Designing an antibody Fv against a Marinomonas plasmid stabilization protein

The site on this Marinomonas plasmid stabilization system protein poses a mixed chemical problem. A helix presents greasy and aromatic side chains among charged ones, while the neighboring strands offer backbone groups that need precisely placed hydrogen-bond partners. A binder has to satisfy both at once.

The target sequence is: MGSTAYGAECSDKKSMEVADEYSQALMNGEVFKRAKVLKRHHPSKRKEVASYIKAGDLYYTIYTLVSNDCVAHMIKRTKGRY

The starting Fv, heavy chain (HC) then light chain (LC), is: VH: QVQLVQSGAEVKKPGSSVKVSCKASGGIFYSYNISWVRQAPGQGLEWMGWINPAAGRTNYAQKFQGRVIITADESSNTAYMELNSLKSEDTAVYYCAKASLSLSAGSGGHLDSFLDIWGQGTMVTVSS VL: DIVLTQTPLSLPVSLGDQASISCRSSQSLLHSNGNTYLHWYLQKPGQSPKLLIYKVSNRYSGVPDRFSGSGSGTDFTLKISRVEAEDLGVYFCSQNLYGTPPTFGAGTKLELK

Backbone model:
Amino acid sequence: MGSTAYGAECSDKKSMEVADEYSQALMNGEVFKRAKVLKRHHPSKRKEVASYIKAGDLYYTIYTLVSNDCVAHMIKRTKGRY
Amino acid sequence: QVQLVQSGAEVKKPGSSVKVSCKASGGIFYSYNISWVRQAPGQGLEWMGWINPAAGRTNYAQKFQGRVIITADESSNTAYMELNSLKSEDTAVYYCAKASLSLSAGSGGHLDSFLDIWGQGTMVTVSS
Amino acid sequence: DIVLTQTPLSLPVSLGDQASISCRSSQSLLHSNGNTYLHWYLQKPGQSPKLLIYKVSNRYSGVPDRFSGSGSGTDFTLKISRVEAEDLGVYFCSQNLYGTPPTFGAGTKLELK
């Protein structure tokens, strides 16, 4: 059963913003490098975004999927690095 | 779809400890919080604490502070709840439950979180 | 801690009745982000709790539309438009307002007359 509910996409700028907000809240950390849109999906208009988070003494890359209505959730995370 | 499978029922003596496991499958373990909630026979639900496996942070209900230890092992996708100095009033079914985490624009940086998948429960009976 | 007071504690019904369950919070559950962090769960006999309604009025996936939630601030209501046998069990409200420990109401047992 396909969906035709995919509407306007979440802009790259907004996708990076919401991905960073998600990733900071998840890790209780702070952005140390500008986020990057890695992939754009069709027809869903979802975007994969990398966020770069320092939490405590460790540095993480958090990969999120951002929906066309700008909702972020995690797809994967690297191990922390010093 | 995430599934949470808990360790089996336990019978314990007062003063001892219990450690209940909660193994997650079908998802990304560090993308959600794990809460522990207990239910005494015929009673309501009582939140004990949660762990954020991604950050390694815990938060315990004041009633259990000093007696409960919640941990997570990312390599095995398993959370644990250890309750020490058991009393008869600790007799209950202990549940683990996951809180999926998402963030929408306009949320002010606060993750949406609610307990959407629950384990089957682990009966812990404390009797002399 | 935020106290949730449910009324009634026991609600006898006949199948097909409309049912209404109240949850009152000791303080507002409205966050400055505009969200209200009040949720409803059903625990059927012999089962673990299941999420029904999140953030006051949003039905969780797979929850029939005969369930509806409403309310604001401190006063919340769960309604079942036509009770079915599968709806019997204990209903809990819950809150997880950011900055406070999560808590549950004492439960409302929906049971046959």
């Amino acid at each position: 059963m396909g969906s035709t509910a995919y509407g306007a996409e979440c802009s790259d700028k907004k996708s990076m913003e919401v991905a960073d907000e998600y990733s900071q809240a998840l890790m209780n950390g702070e952005v140390f490098k500008r986020a990057k849109v890695l992939k754009r999906h069709h027809p869903s208009k979802r975007k994969e975004v990398a966020s770069y988070i320092k939490a405590g003494d460790l540095y993480y890359t958090i990969y999120t999927l951002v929906s066309n209505d700008c909702v972020a959730h995690m797809i994967k995370r690297t191990k922390g690095r010093y | 779809q995430v599934q949470l499978v808990q360790s089996g029922a336990e019978v314990k003596k007062p003063g001892s400890s219990v450690k209940v496991s909660c193994k997650a499958s079908g998802g990304i373990f560090y993308s959600y919080n794990i809460s522990w909630v207990r239910q005494a026979p015929g009673q309501g639900l009582e939140w004990m604490g949660w762990i954020n496996p991604a950050a390694g942070r815990t938060n315990y209900a004041q009633k259990f502070q000093g007696r409960v230890i919640i941990t997570a092992d990312e390599s095995s996708n398993t959370a644990y709840m250890e309750l020490n100095s058991l009393k008869s009033e600790d007799t209950a079914v202990y549940y683990c439950a996951k809180a999926s985490l998402s963030l929408s624009a306009g949320s002010g940086g606060h993750l949406d979180s609610f307990l959407d998948i629950w384990g089957q429960g682990t009966m812990v009976t404390v009797s002399s | 801690d935020i106290v949730l007071t449910q009324t009634p504690l026991s609600l006898p019904v006949s199948l097909g009745d409309q049912a209404s369950i109240s949850c009152r919070s000791s303080q507002s559950l409205l966050h400055s982000n505009g969200n209200t962090y009040l949720h409803w769960y059903l625990q059927k006999p012999g089962q673990s709790p299941k999420l029904l309604i999140y953030k006051v009025s949003n039905r969780y996936s797979g929850v029939p539309d005969r369930f509806s939630g409403s309310g604001s601030g401190t006063d919340f209501t769960l309604k079942i438009s036509r009770v079915e046998a599968e709806d019997l069990g204990v209903y809990f409200c819950s809150q997880n307002l950011y900055g406070t420990p999560p808590t549950f109401g004492a439960g409302t047992k929906l049971e046959l007359k």

Nothing here is measured: the structures and all effects on binding are a model's predictions. Numbering runs sequentially along each chain, without an antibody numbering scheme. Binder residues carry HC or LC, and unlabeled residues belong to the target. Each step mutates the parent sequence, meaning the best design so far.

Step 1. HC Leu101Phe and HC Leu103Phe change CDR-H3, where the first leucine brushes Tyr22, Leu26 and His73, and the second rests against Glu21 and Tyr22 while pairing its backbone with Ala72. The predicted interaction loses strength against the parent sequence. Both rings contact the helix, but the backbone hydrogen bond from HC Ala105 to Cys70 disappears, suggesting that added bulk displaces the loop.

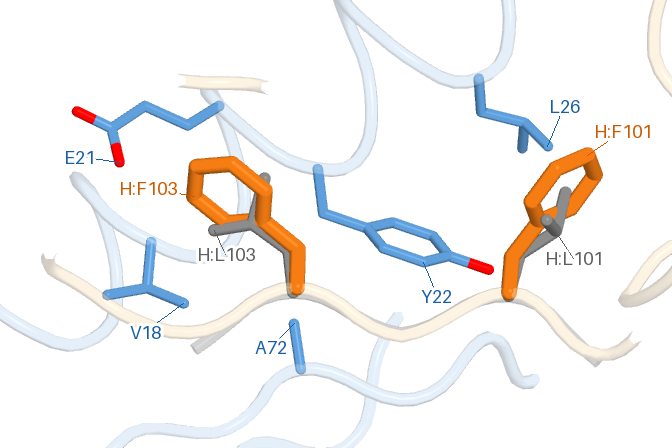
HC Leu101Phe and HC Leu103Phe near Val18, Glu21, Tyr22, Leu26 and Ala72, with old side chains gray, new ones orange and target residues blue. Each close-up shows one of several predicted models, with close polar atoms joined by dashes; a bond that most other predictions lack is treated as absent in the text.

Step 2. HC Ile28Tyr and HC Ser31Phe replace CDR-H1 contacts with Ile75 and Met74, while HC Leu101Tyr and HC Ser102Ile replace light contacts around Tyr22. In the model, this variant performs far worse than the parent sequence. No reliable bound arrangement emerges. Crowding is plausible, but no single mutation can be blamed.

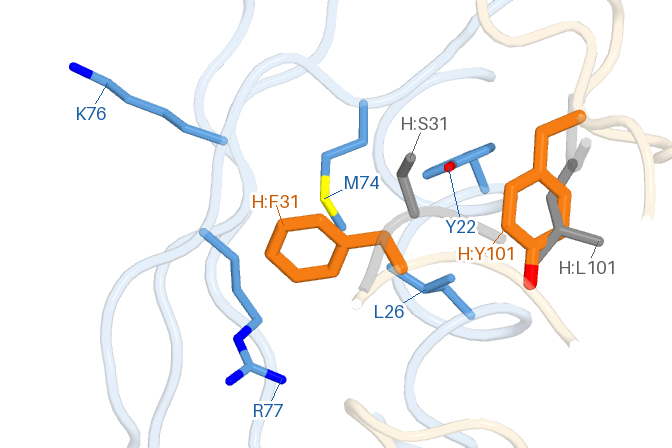
HC Ser31Phe and HC Leu101Tyr, overlaid on the parent's pose, near Tyr22, Leu26, Met74 and Arg77.

Step 3. HC Ile28Lys puts a charge where isoleucine leans on Ile75. The mutation spares predicted affinity for the target. Lysine only grazes Ile75, so close packing here seems to contribute little.

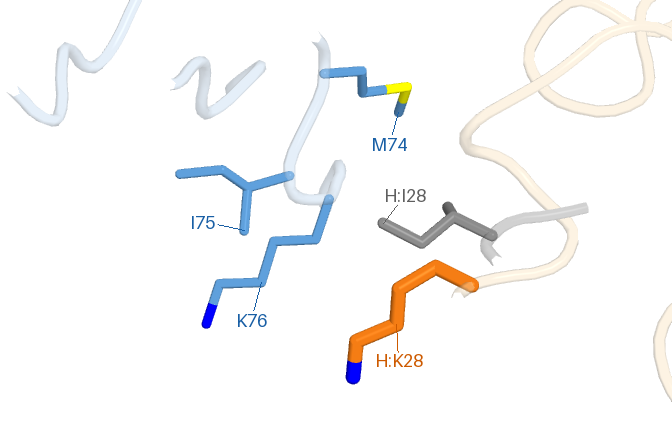
HC Ile28Lys beside Met74, Ile75 and Lys76.

Step 4. HC Ser31Phe, HC Ala54Trp, HC Ala55Lys and HC Ala105Asp enlarge small residues that meet Met74, Leu26 and Arg77, Met27, and Cys70, respectively. Probably, they leave the binder holding the target far less tightly. The model cannot place the variant with confidence, perhaps because some of these positions lie too close to the target for larger groups.

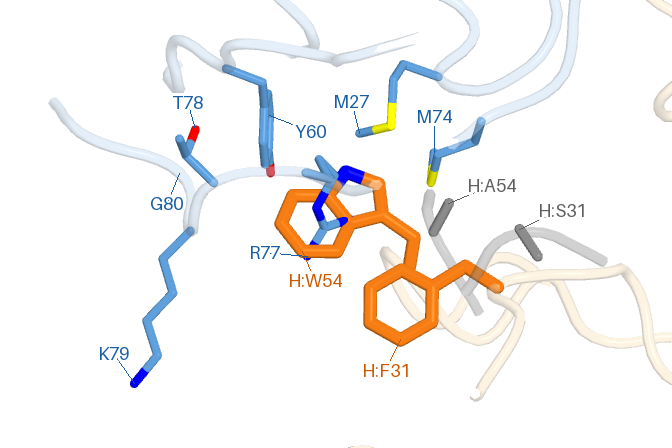
HC Ala54Trp and HC Ser31Phe, overlaid on the parent's pose, near Met27, Tyr60, Met74 and Arg77.

Step 5. HC Ser31Asp, HC Ala54Leu, HC Arg57Glu and HC Leu103Trp alter residues that touch Met74, Leu26 and Arg77, Asn28, and the Glu21, Tyr22 and Ala72 patch, in that order. Predicted affinity is greatly reduced. With the binding geometry uncertain, the effects of new charge and new bulk cannot be separated.

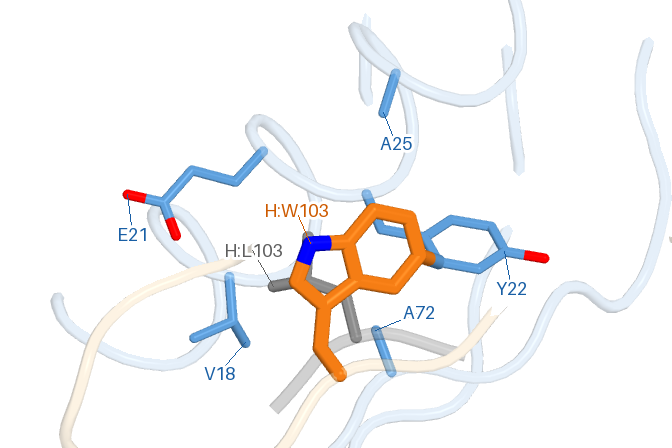
HC Leu103Trp with Val18, Glu21, Tyr22, Ala25 and Ala72.

Step 6. HC Leu103Met alone changes the residue lying against Glu21 and Tyr22 and backbone-bonded to Ala72. The modeled interaction gains strength over the parent sequence. Methionine keeps those contacts and reaches Val18, which HC Ala105 now also touches. Its unbranched, flexible chain probably follows the helix surface without disturbing the backbone pairing. This variant becomes the parent sequence.

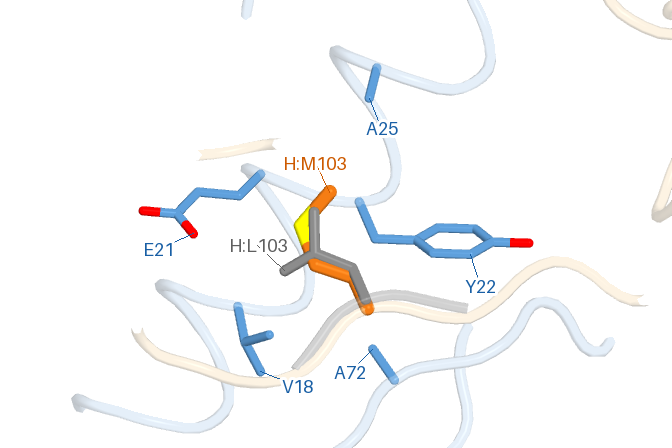
HC Leu103Met with Val18, Glu21, Tyr22, Ala25 and Ala72.

Step 7. HC Ile28Gln puts a neutral polar group in place of the Ile75 contact. The variant is predicted to perform on par with the parent sequence. Glutamine skims Ile75 and Lys76, which again suggests an undemanding position.

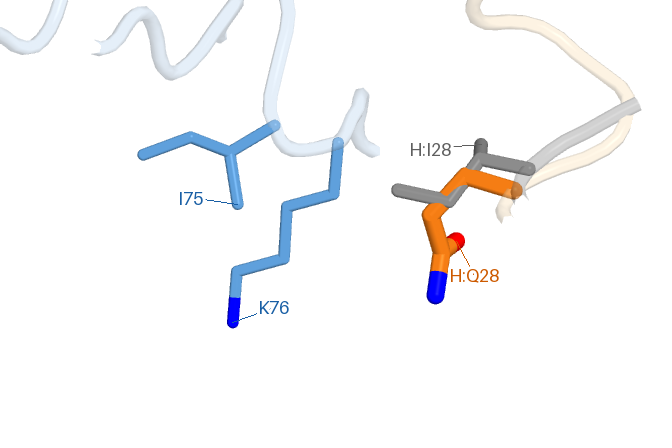
HC Ile28Gln beside Ile75 and Lys76.

Step 8. HC Leu101Ile swaps in an isomer of the leucine that lightly touches Tyr22, Leu26, Ala72 and His73. The mutation compromises predicted affinity. Isoleucine settles against Tyr22 alone. Since hydrophobicity hardly changes, shape is the likely cause: branching next to the backbone may suit this loop poorly.

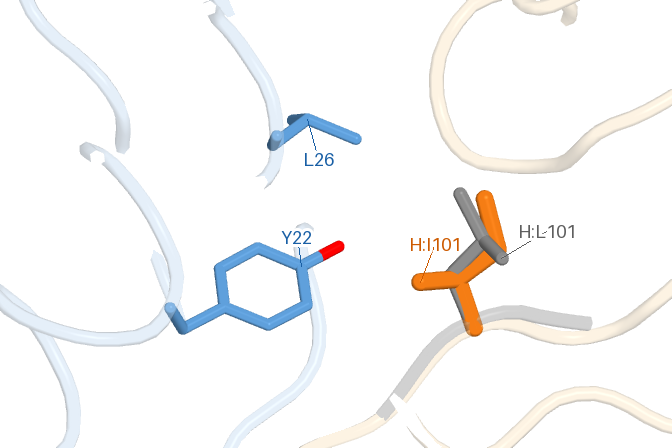
HC Leu101Ile beside Tyr22 and Leu26.

Step 9. HC Ser102Thr adds a methyl group to a residue grazing Tyr22, Val71, Ala72 and His73, while LC Tyr98Arg changes a CDR-L3 residue without lasting target contact. Probably, the pair leaves the binder gripping the target more tightly. Threonine keeps the same light contacts and arginine makes no steady ones, but the HC Leu101 backbone gains a hydrogen bond to Tyr22. Either mutation might be adjusting the shape of CDR-H3, and both carry forward.

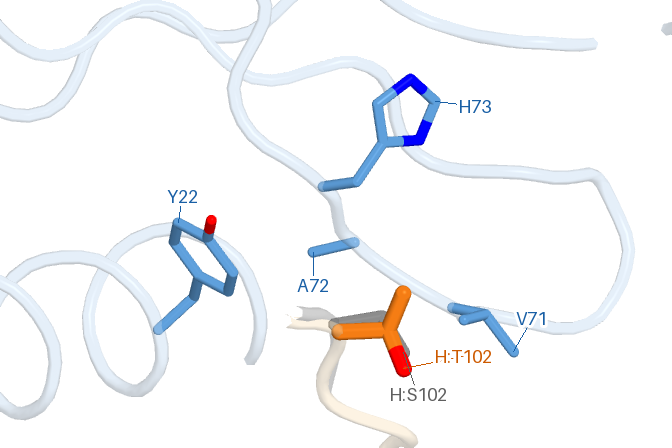
HC Ser102Thr with Tyr22, Val71, Ala72 and His73.

Step 10. HC Tyr30Thr removes a ring lying against Arg77, and HC Leu101Phe changes the residue now hydrogen-bonded to Tyr22. Computed affinity is sharply reduced. Threonine makes only glancing contacts, while phenylalanine presses against Tyr22 and Leu26 without the hydrogen bond. The resemblance to step 1 casts suspicion on the phenylalanine, although neither step isolates it.

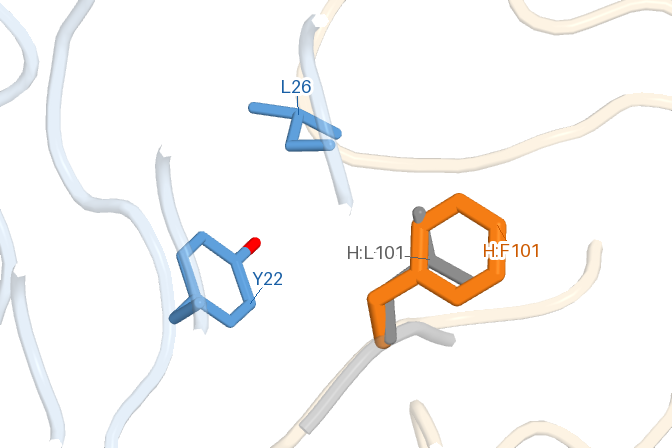
HC Leu101Phe beside Tyr22 and Leu26.

Step 11. HC Leu101Asp makes the same Tyr22-bonded residue acidic. The predicted interaction loses much of the parent sequence's strength. The backbone hydrogen bond survives and HC Ile28 gains contact with Met74, but HC Met103 loses Val18. The bond alone is evidently insufficient, and a carboxylate near Tyr22 and Leu26 probably pays heavily for shedding water.

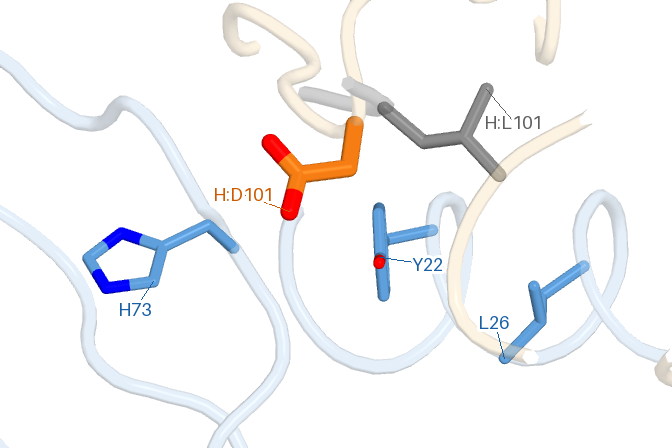
HC Leu101Asp with Tyr22, Leu26 and His73.

Step 12. HC Ala54Val and HC Ala55Glu enlarge the CDR-H2 residues meeting Leu26, Arg77 and Met27. They come with HC Ser104Asn, at a residue brushing Val18, Cys70 and Val71, and HC Gly109Ser, at one brushing Glu21 and Ala25. The variant performs far worse than the parent sequence in the model, which finds no convincing placement. As in steps 4 and 5, HC Ala54 has grown, a possible but unproven common cause.

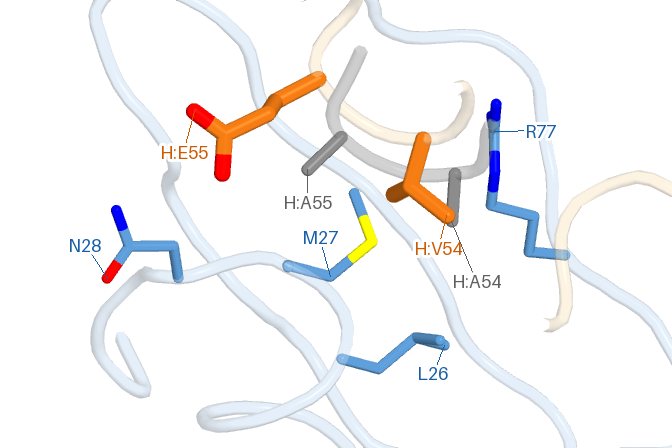
HC Ala54Val and HC Ala55Glu near Leu26, Met27, Asn28 and Arg77.

Step 13. HC Ala105Pro changes a residue that touches Val18 and pairs its backbone with Cys70. The mutation severely compromises predicted affinity. Proline contacts Lys14 and Cys70, but the backbone pairing is gone, as is the HC Leu101 bond to Tyr22. Proline has no amide hydrogen to donate and restricts the backbone, which probably explains both losses.

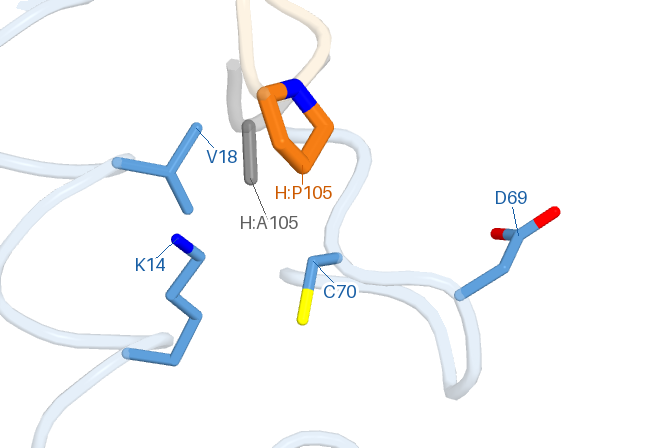
HC Ala105Pro with Lys14, Val18, Asp69 and Cys70.

Step 14. HC Ala105Leu alters that same position, and HC Asn52Met removes a hydrogen bond to the Leu26 backbone. Probably, the binder holds the target just as tightly. Leucine preserves the Cys70 pairing and spreads across Lys14, Glu17 and Val18, though HC Met103 loses Val18 and the new methionine only skims Leu26. Gains and losses may cancel, but HC position 105 appears to have room if its backbone bond is kept.

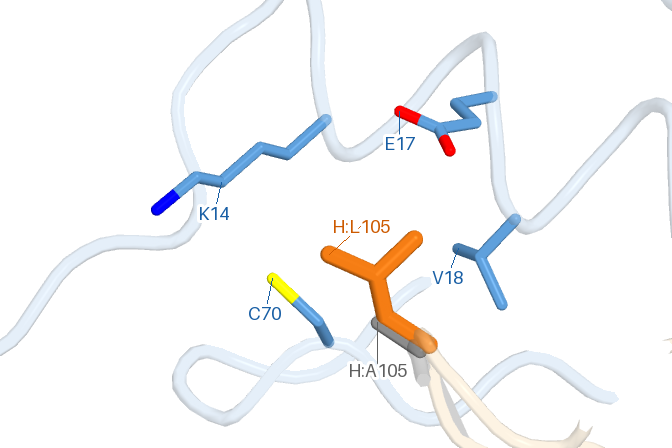
HC Ala105Leu with Lys14, Glu17, Val18 and Cys70.

Step 15. HC Tyr30Ser removes the ring beside Arg77, and HC Met103Phe replaces the side chain spanning Val18, Glu21 and Tyr22. LC Arg98Lys and LC Thr100Ala change residues with no persistent target contact. Predicted affinity is greatly reduced, and the complex is too uncertain to interpret. An aromatic ring at HC position 103 again accompanies a loss, though never as the only mutation.

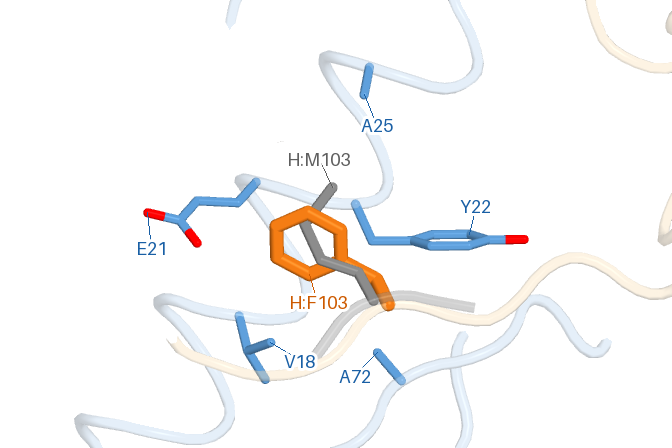
HC Met103Phe with Val18, Glu21, Tyr22, Ala25 and Ala72.

Step 16. HC Tyr30Ser and HC Asn52Ile change the residues contacting Arg77 and the Leu26 backbone, while HC His110Tyr and LC Pro102Glu change two that make no steady contact. The computed interaction gains strength over the parent sequence. Serine just reaches Met74, isoleucine just reaches Leu26, and the other two still lack stable contacts, so the interface does not explain the gain. It does suggest that the serine alone does not account for step 15. All four mutations carry forward.

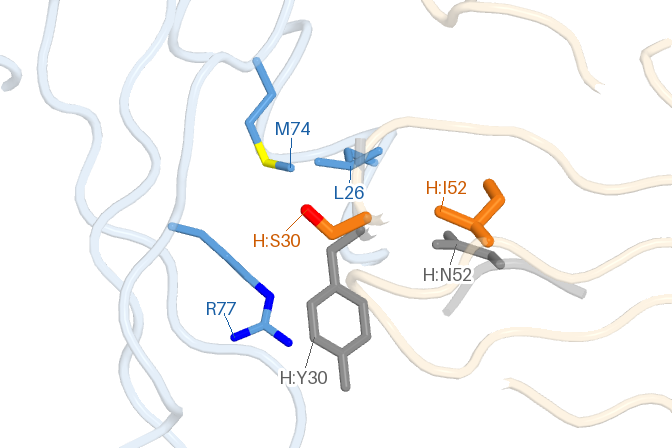
HC Tyr30Ser and HC Asn52Ile near Leu26, Met74 and Arg77.

Step 17. HC Ser30Lys lengthens the residue grazing Met74. The variant is predicted to perform on par with the parent sequence. Lysine brings its positive charge close to Arg77, and the salt bridge between that arginine and framework residue HC Glu74 disappears. The bridge may be worth little, as is common for solvent-exposed ion pairs.

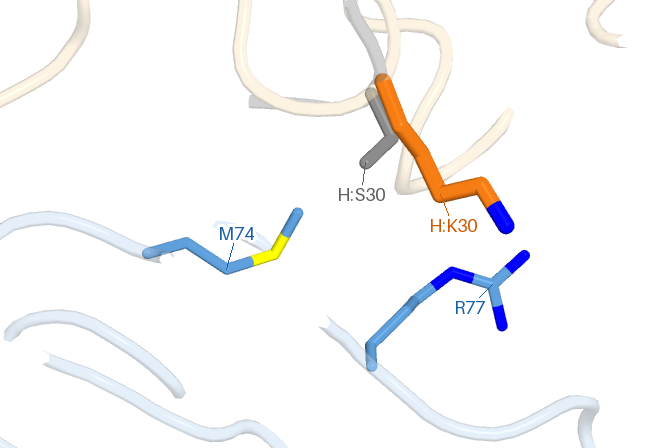
HC Ser30Lys beside Met74 and Arg77.

Step 18. HC Ala55Ser adds a hydroxyl to the residue against Met27, and HC Ser100Leu changes one without regular target contact. The pair compromises predicted affinity. Serine still meets Met27 and leucine gains no steady contact, but HC Arg57 loses both its hydrogen bond to the Leu26 backbone and its contact with Asn28. Either mutation could be shifting CDR-H2.

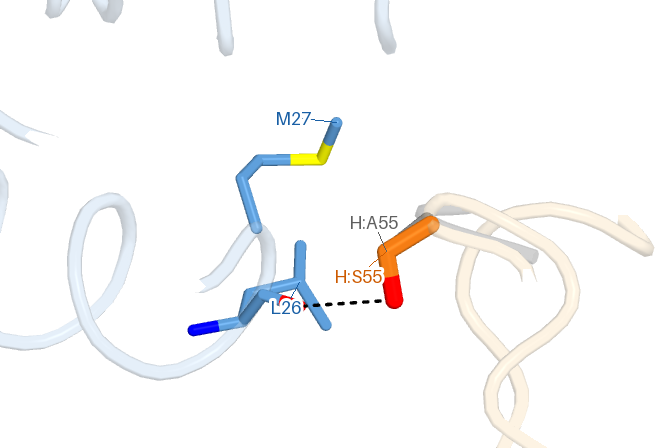
HC Ala55Ser beside Leu26 and Met27.

The best design is the one from step 16, with a confidently modeled interface and predicted binding far better than the starting Fv's. It carries HC Tyr30Ser, HC Asn52Ile, HC Ser102Thr, HC Leu103Met, HC His110Tyr, LC Tyr98Arg and LC Pro102Glu.

Its sequence is: VH: QVQLVQSGAEVKKPGSSVKVSCKASGGIFSSYNISWVRQAPGQGLEWMGWIIPAAGRTNYAQKFQGRVIITADESSNTAYMELNSLKSEDTAVYYCAKASLTMSAGSGGYLDSFLDIWGQGTMVTVSS VL: DIVLTQTPLSLPVSLGDQASISCRSSQSLLHSNGNTYLHWYLQKPGQSPKLLIYKVSNRYSGVPDRFSGSGSGTDFTLKISRVEAEDLGVYFCSQNLRGTPETFGAGTKLELK

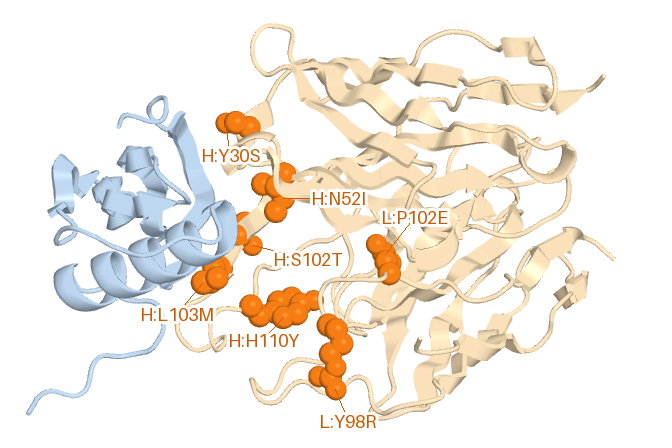
The final complex, with the target pale blue, the binder pale orange and side chains that differ from the start as orange spheres.

The predictions favor an interface built on CDR-H3, with the backbones of HC Met103 and HC Ala105 paired to Ala72 and Cys70, and that of HC Leu101 bonded to Tyr22. Leucine is preferred at HC position 101 and flexible methionine at 103, while 105 accepts alanine or leucine. HC Leu111 covers Tyr22 and Ala25. In CDR-H2, the predictions favor keeping small HC Ala54 and HC Ala55 against Leu26 and Met27, with HC Arg57 bonding to the backbone of Ala25 and Leu26. HC Ser31 sits against Met74, whereas HC positions 28 and 30 tolerate polar or positive side chains.

The clearest things to avoid are proline at HC position 105 and aspartate or isoleucine at 101. Aromatic rings at HC positions 101 and 103, and larger residues at 31 and 54, also look unfavorable, although that evidence comes only from combined mutations.